An arginine on an exposed strand of the target, a YaeQ family protein from Gammaproteobacteria, stands out at this site, with other arginines nearby and a tyrosine further along the same strand. The binder is a 124-residue nanobody, numbered sequentially rather than by an antibody scheme.

Target sequence: MGERSGLLRADLRIDDLDRGHHGVYAVRLARHPSETAERLMIRLLAFIGHADTALNFGRDLCVAGEPALLQTAADGSPALWVEVGLPGARRLLQAAGRAPRVSVWAFGGRAAEAWWQRLPARVQALPGLEVRLLAAAETAALAARMARTMRFDCRLQHGRCQLTDAAGTLTLQLQPRPAGGTRPAPSA

Starting nanobody: QVQLQESGGGLVQAGGSLRLSCAASGRTSSTNTMGWFRQAPGKEREFVAAIDLIDDDTYDADSVKGRFAISRDNAKNTVYLQMNSLKPEDTAVYYCAASKGDIIALQREGYDYWGQGTQVTVSS

Modelled complex:
């Protein structure tokens, strides 16, 4: 029997109409000592939004170079690198060098907006980079659903995620920002 | 490579019990999950039960909860499915499966290795 202190469980039934993905998962989430309920639940949300049988949580939030989640290809190479929070430009460049797809699940309201605005244009325009700026009210509501054992029916459509448990349905907007580095639009 | 061999299938009357075994061989140290699936004629292969080989947590499909129990021996080379209170609807070919991933998928796409299957037939 292994160590179980700080371990949470989530049973997920996922119907992702945007990706054509349907799956049922049982996930373990180890809550790190410094991790807030909000960060933990956003790690779970990122799993839901990228659900794949090859997607796994990172083992330690304190280890440099460790993603929050990683999807690997059949040969073991990184396919999707997931960050939760506000990673700096250097970390994003390193992630983009290690995986063809990088997905950032940013939160913190105005701090997250400022973080995005301050990133160099070359980073904002990285091929394979997706960034989601999560709404503070939605991440607060998500954090309130954290429990030792959770069960969610998840429906994703049109960039929206509907999470349903015994307490009801929570809707989160998961649309990524448009790709950075957009040339000035012509007159309209 | 991991090879999986099921045994213990057969004919049993409704209300009876049966225990399936799955022996794993090869490079088993890389597997983190083992499970059971079943396929009735004309239906898709469906999840039955899984066990996390790291901490022995178990997961059961709703249709078998309370009736079936997955377990393993201490050597981690054999996984069992105890099937109690069997119903004719449990008639199927039962497949053992194993996965390298850290997430326990409750669908067949999450499993890398499969056995040949063993027939379970429940008569009324």
């Amino acid at each position: 029997m292994g160590e179980r202190s700080g371990l949470l469980r989530a049973d997920l039934r996922i119907d992702d109409l945007d990706r054509g993905h349907h799956g049922v998962y049982a996930v373990r989430l180890a809550r790190h000592p410094s991790e807030t309920a909000e960060r933990l639940m956003i790690r779970l949300l990122a799993f839901i939004g990228h659900a794949d049988t090859a997607l796994n949580f990172g083992r330690d939030l304190c280890v440099a170079g460790e993603p929050a989640l990683l999807q690997t290809a059949a040969d073991g190479s990184p396919a999707l690198w997931v960050e939760v929070g506000l990673p700096g430009a250097r970390r994003l460049l390193q992630a983009a060098g290690r995986a063809p797809r990088v997905s950032v699940w940013a939160f913190g309201g105005r701090a997250a907006e400022a973080w995005w605005q301050r990133l160099p244009a070359r980073v904002q325009a990285l091929p394979g980079l997706e960034v989601r700026l999560l709404a503070a009210a939605e991440t607060a509501a998500l954090a309130a659903r954290m429990a030792r054992t959770m069960r969610f029916d998840c429906r994703l459509q049109h960039g929206r995620c509907q999470l349903t448990d015994a307490a009801g349905t929570l809707t989160l907007q998961l649309q990524p920002r448009p790709a950075g580095g957009t040339r000035p639009a012509p007159s309209a | 490579q991991v090879q999986l061999q099921e045994s213990g299938g057969g004919l049993v009357q409704a209300g009876g019990s049966l225990r399936l075994s799955c022996a794993a061989s090869g490079r088993t140290s890389s597997t983190n999950t083992m499970g059971w699936f079943r396929q009735a004629p004309g239906k898709e292969r469906e999840f039955v039960a899984a066990i996390d080989l790291i901490d022995d947590d178990t997961y059961d499909a709703d249709s078998v909860k309370g009736r079936f129990a997955i377990s393993r021996d201490n050597a981690k080379n054999t996984v069992y499915l105890q099937m109690n209170s069997l119903k004719p609807e449990d008639t199927a070919v039962y497949y053992c499966a194993a996965s390298k991933g850290d997430i326990i998928a409750l669908q067949r796409e999450g499993y890398d290795y499969w056995g040949q299957g063993t027939q379970v037939t429940v008569s009324s």

All structures and outcomes here are computed predictions, and none has been tested by experiment. Each trial makes substitutions in the best nanobody so far, called the parent sequence, and is compared with it. At the start, the binder's CDR2 aspartates pair with target R4, R9 and R28, while its CDR3 runs along the target strand containing V24, Y25 and A26.

Problem 1. Binder D57, in CDR2, forms salt bridges with target R4 and R9 and rests against R9. What does D57L do?

Solution. Predicted affinity is about unchanged, and the parent sequence stays. Leucine still lies against target R9, but its position's salt bridges are gone, as is one between binder D102 and target R59. These charge pairs may add little, or nonpolar contact may make up for them.

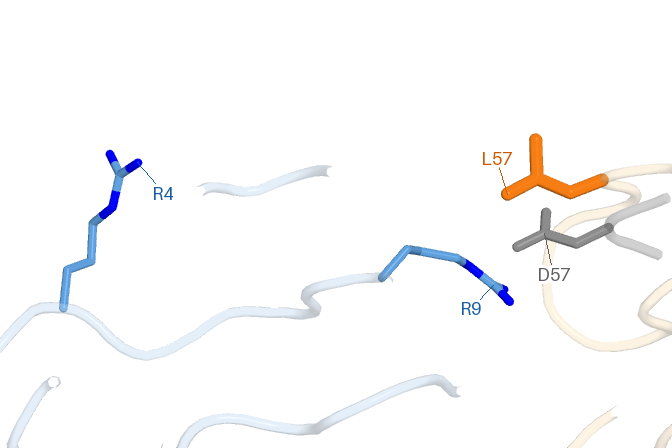
D57L beside target R4 and R9, with the old side chain gray, the new one orange and target residues blue. The close-ups each come from a single predicted structure, whose polar contacts are dashed; the discussion ignores those that don't recur across predictions.

Problem 2. Binder G110, in CDR3, only grazes target T53. How does G110R fare?

Solution. It is predicted to bind worse and is dropped. The variant has no reliable modelled placement, so its contacts are unknown. The loop may need glycine's small size or backbone freedom.

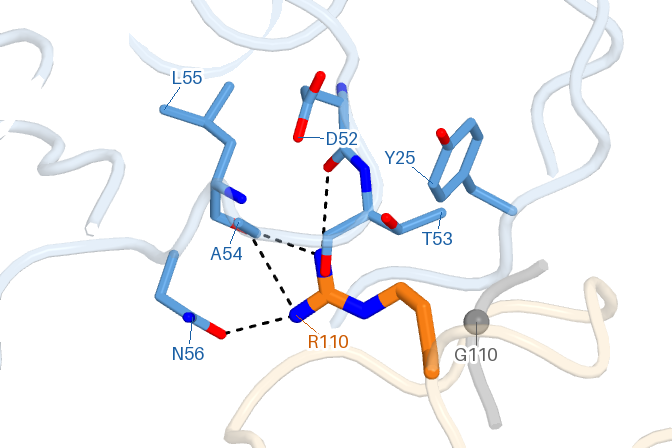
G110R with target Y25 and the stretch from D52 to N56.

Problem 3. Binder D55 pairs with target R9 and R28, and touches and hydrogen-bonds to R4. Binder D57 pairs with target R4 and R9, while binder Q107 contacts target G23 and hydrogen-bonds to V24 and Y25. What follows from D55W, D57E and Q107T together?

Solution. The combination is inferior by the score and is set aside. Its position on the target is uncertain, and no single substitution can be blamed.

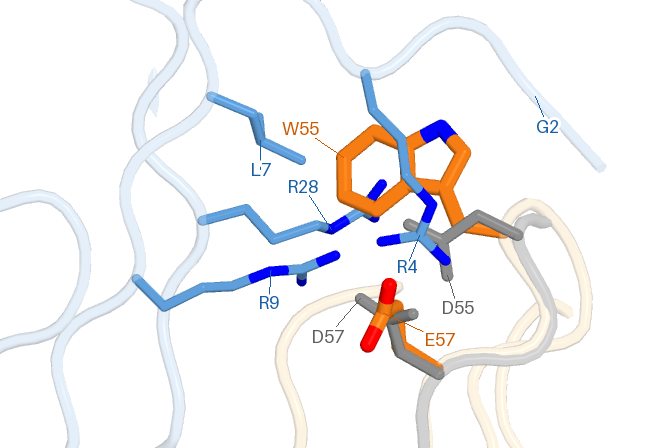
D55W and D57E, overlaid on the parent's pose, near target R4, L7, R9 and R28.

Problem 4. Binder I103, in CDR3, nestles among target Y25, V27, F47, N56 and F57, with a backbone hydrogen bond to N56. What is the effect of I103R?

Solution. It is expected to hurt, and isoleucine stays. No dependable complex emerges. A charged side chain is probably costly in this largely hydrophobic pocket.

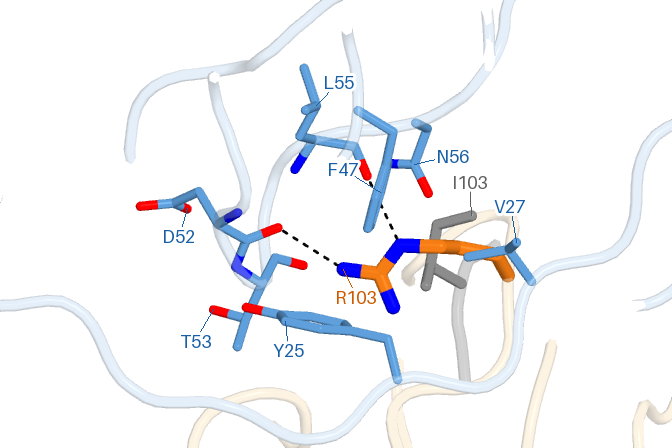
I103R among target Y25, V27, F47, L55 and N56.

Problem 5. Binder I104 makes a backbone-to-backbone hydrogen bond with target A26. What happens with I104M?

Solution. Predicted affinity increases, and this becomes the parent sequence. Methionine keeps the hydrogen bond and also lies against target A26, while binder I54 gains contact with target R28. Binder D57 loses its salt bridge to target R4, binder D102 loses its own to target R59, and binder I103 no longer presses on target N56. The added packing plausibly outweighs these losses.

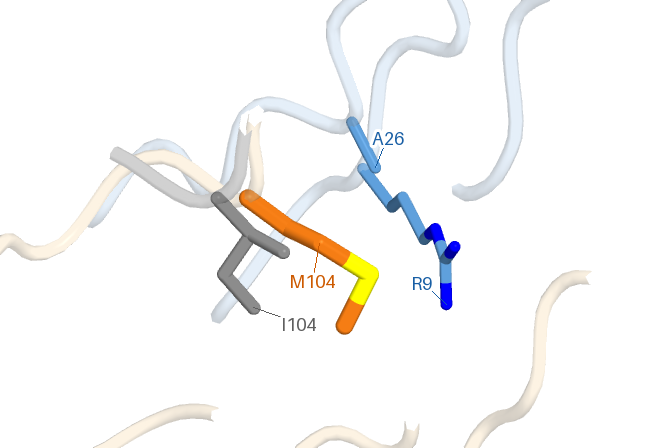
I104M next to target R9 and A26.

Problem 6. Binder A105, in CDR3, sits against target Y25. How does A105N compare?

Solution. It is predicted to bind far worse and is not kept. With no trustworthy pose, the cause is unclear, though the larger, polar side chain may fit poorly in this version of the loop.

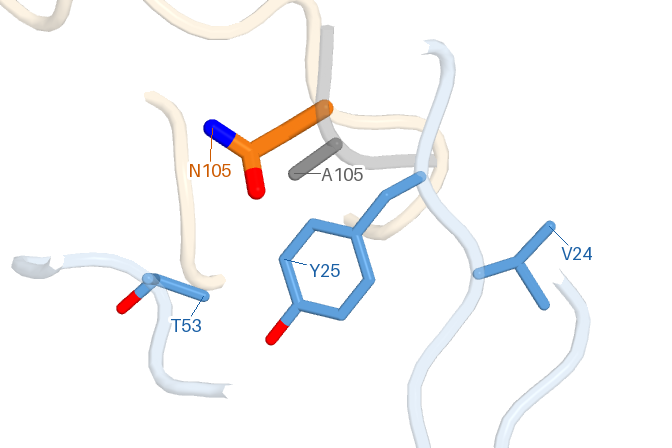
A105N near target V24, Y25 and T53.

Problem 7. Binder Y59, in CDR2, lies over target R9 and A26. Binder D102 has a backbone hydrogen bond with target N56, and binder M104 touches and hydrogen-bonds to target A26. What do Y59H, D102S and M104L do together?

Solution. Predicted affinity decreases sharply, so the parent sequence stands. The variant cannot be placed with confidence, and the three effects cannot be separated.

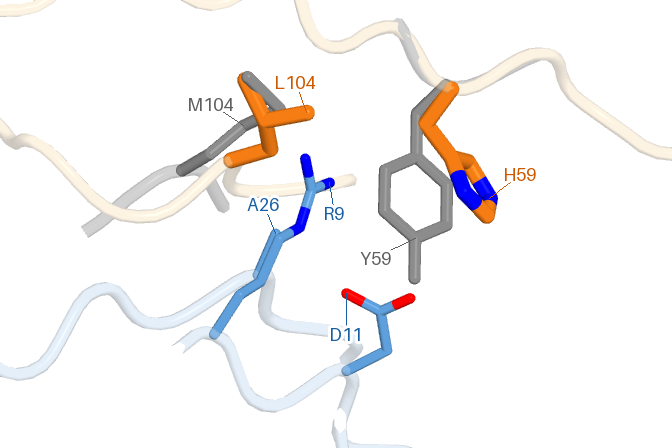
Y59H and M104L, overlaid on the parent's pose, with target R9, D11 and A26.

Problem 8. Binder N32, in CDR1, just reaches target R28, binder Y59 covers target R9 and A26, and binder E109 has a backbone hydrogen bond with target T53. What comes of N32Y, Y59V and E109I?

Solution. The set is expected to hurt greatly and is discarded. No clear binding arrangement is found, and this trial alone cannot say which substitution matters.

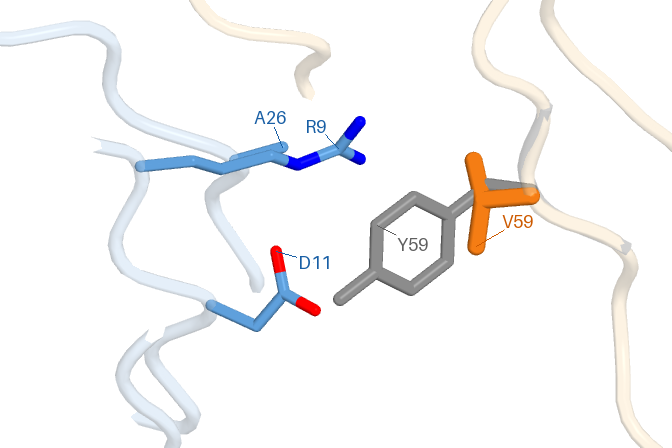
Y59V, overlaid on the parent's pose, with target R9, D11 and A26.

Problem 9. Binder N32 has only that glancing contact with target R28. What does N32Y do by itself?

Solution. It is far inferior by the score, and asparagine stays. The pose is again uncertain. This substitution could account for the previous result, though that does not clear its companions. The ring may crowd the interface or disturb neighbouring loops.

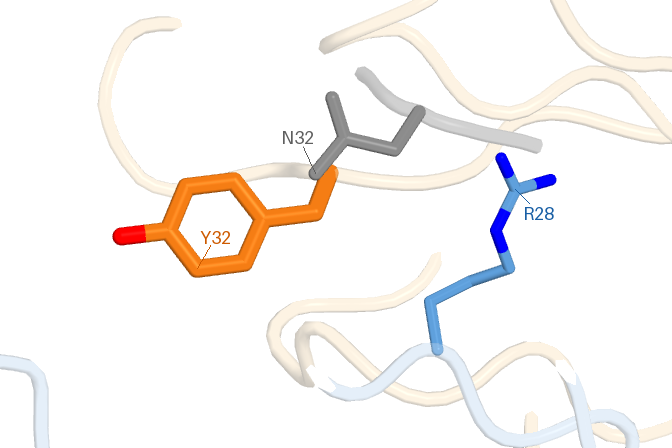
N32Y beside target R28.

Problem 10. Binder D102 now meets the target only through its backbone hydrogen bond with N56. How does D102L fare?

Solution. It is predicted to bind worse and is left behind, with no reliable contacts to inspect. Aspartate may help shape the loop or complement the positive surface nearby.

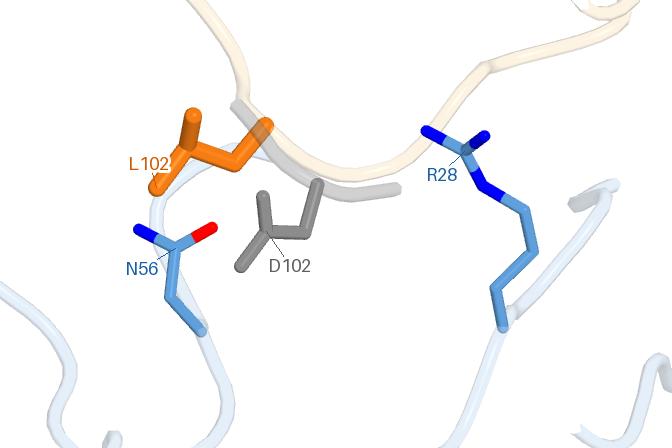
D102L with target R28 and N56.

Problem 11. Binder Y59 rests on target R9 and A26. What is the effect of Y59M alone?

Solution. Predicted affinity decreases steeply, and tyrosine is retained. The complex is poorly defined. A flexible chain probably cannot replace the broad, flat ring, which also fits the trials containing histidine or valine here.

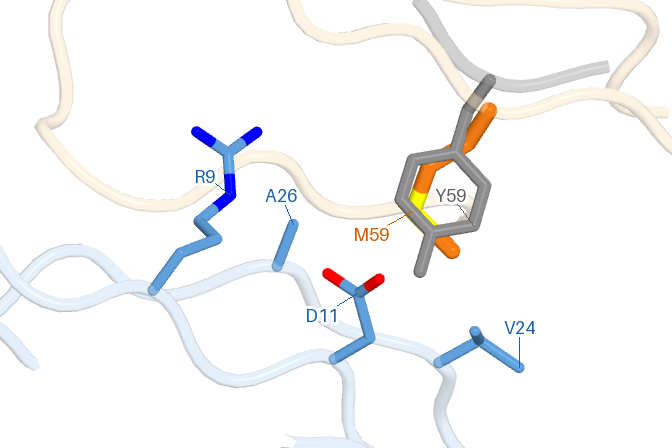
Y59M near target R9, D11, V24 and A26.

Problem 12. Binder I54, in CDR2, touches target R28, binder M104 contacts and hydrogen-bonds to target A26, and binder A105 meets target Y25. What do I54R, M104I and A105N do together?

Solution. The variant is predicted to bind better and becomes the parent sequence. Binder I104 keeps both interactions with target A26, and binder N105 touches target T53 as well as Y25. Binder R54 sits close to target R28, a like-charge pairing that would normally repel, while binder D57 gains a salt bridge to R28. The new contacts may offset the repulsion, but no one substitution earns the credit. Since A105N alone was expected to hurt greatly, its effect appears to depend on its companions.

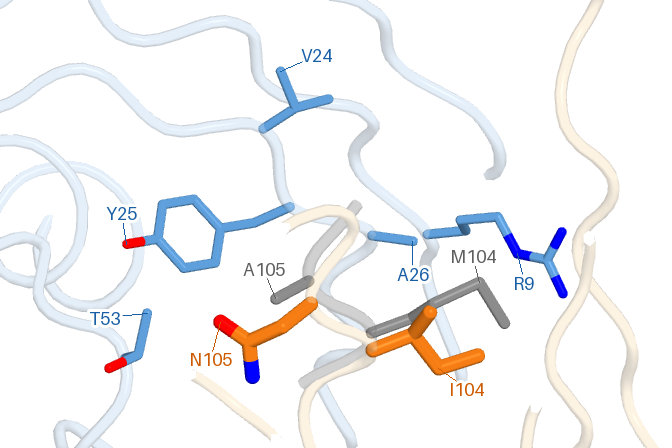
M104I and A105N with target R9, V24, Y25, A26 and T53.

Problem 13. Binder I103 sits among target Y25, V27, F47 and F57, binder I104 pairs with target A26, and binder N105 touches target Y25 and T53. What follows from I103M, I104D and N105S?

Solution. They are expected to hurt badly and are not carried forward. No convincing pose remains. Reshaping the pocket residue or adding charge beside target A26 could be responsible, but neither is isolated.

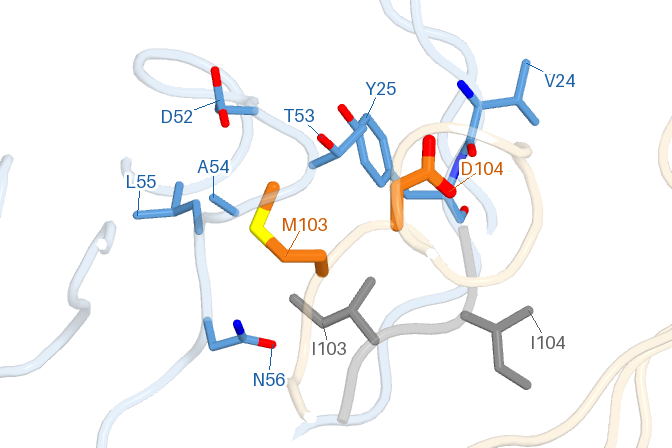
I103M and I104D, overlaid on the parent's pose, near target V24, Y25, T53, L55 and N56.

Problem 14. Binder D55 at this point has only a salt bridge with target R28. What does D55Y do?

Solution. Predicted affinity increases greatly, making this the parent sequence. Tyrosine lies against target L7 and R28. An aromatic ring can cover both a leucine and the flat end of an arginine, which is probably worth more than an exposed charge pair. The earlier tryptophan here came with other substitutions on a different parent, so it is no direct test of that idea.

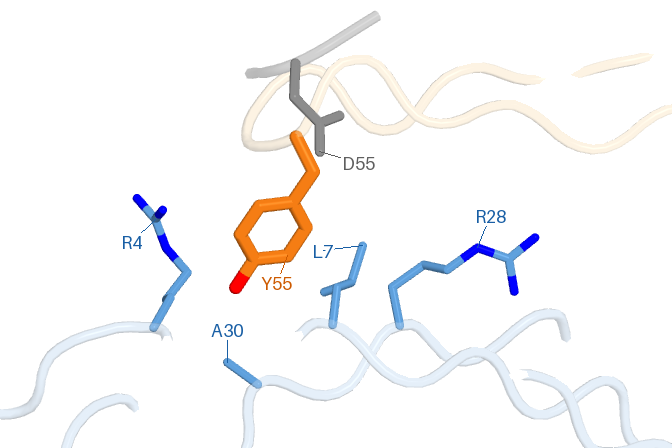
D55Y with target R4, L7, R28 and A30.

Problem 15. Binder N32 brushes target R59, binder D57 pairs with target R9 and R28, and binder G101, in CDR3, skims target N56. How do N32E, D57Y and G101E fare?

Solution. The combination is far inferior by the score and is dropped. Its placement is unreliable. Losing the aspartate's salt bridges may contribute, but leucine was tolerated there earlier, and either glutamate could be the cause.

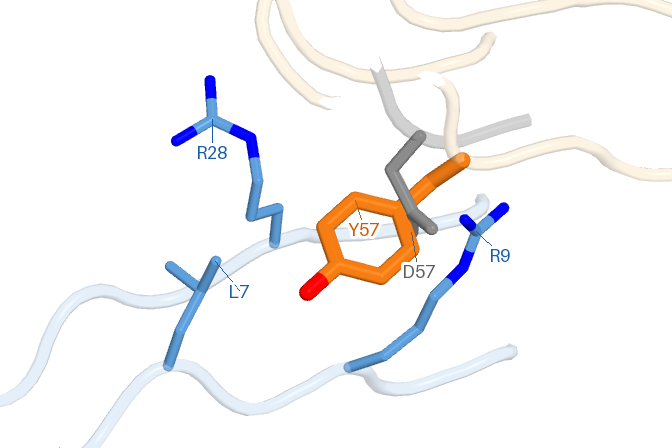
D57Y near target L7, R9 and R28.

Problem 16. Binder G110 still has only marginal contact with target T53. What happens with G110S?

Solution. It is predicted to bind far worse, and glycine stays. There is no dependable pose. Because both small serine and large arginine fare poorly, the loop may require a backbone shape that favors glycine.

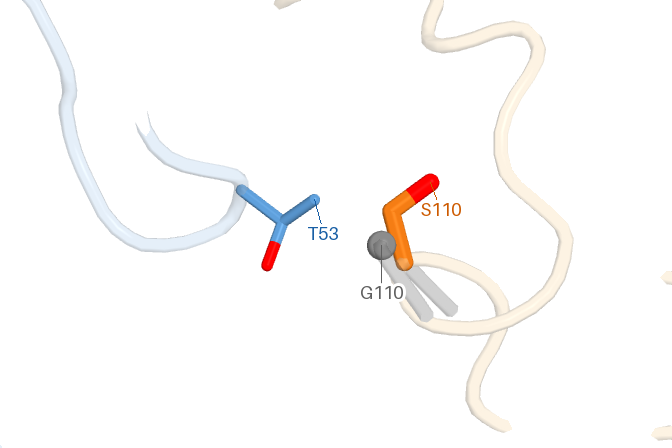
G110S beside target T53.

The best design overall comes from trial 14. It differs from the start by I54R, D55Y and A105N, with position 104 back at isoleucine. It is predicted to bind far better than the start, and its modelled interface is confident.

Final nanobody: QVQLQESGGGLVQAGGSLRLSCAASGRTSSTNTMGWFRQAPGKEREFVAAIDLRYDDTYDADSVKGRFAISRDNAKNTVYLQMNSLKPEDTAVYYCAASKGDIINLQREGYDYWGQGTQVTVSS

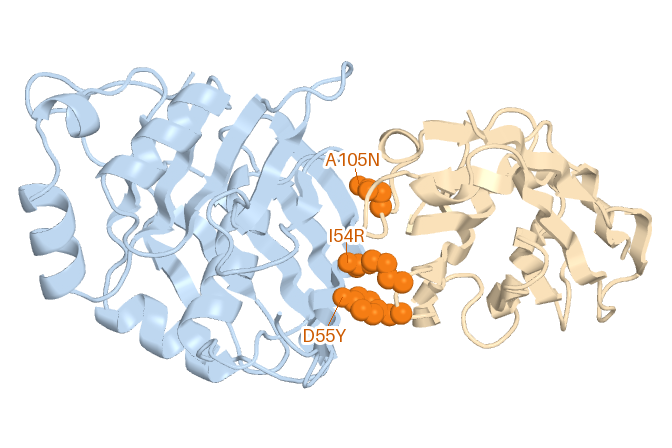
The final complex, with the target pale blue, the binder pale orange and side chains that differ from the start as orange spheres.

For this target, the predictions favor a CDR3 that follows the exposed strand, with backbone hydrogen bonds from binder 104 to target A26, from binder L106 and Q107 to target V24, and from binder D102 to target N56. They favor hydrophobic isoleucine at binder 103, against target Y25, F47 and F57, and isoleucine or methionine at 104. Asparagine at 105 is favored only in the company of R54 and I104.

In CDR2, the predictions favor tyrosine at 55, over target L7 and R28, and at 59, over target D11 and A26. Binder D57 pairs with target R9 and R28, although its charge was dispensable in the starting design. The predictions argue against arginine at binder 103, tyrosine at 32, leucine at 102, methionine at 59 and replacing G110, even though some of these positions have little contact with the target.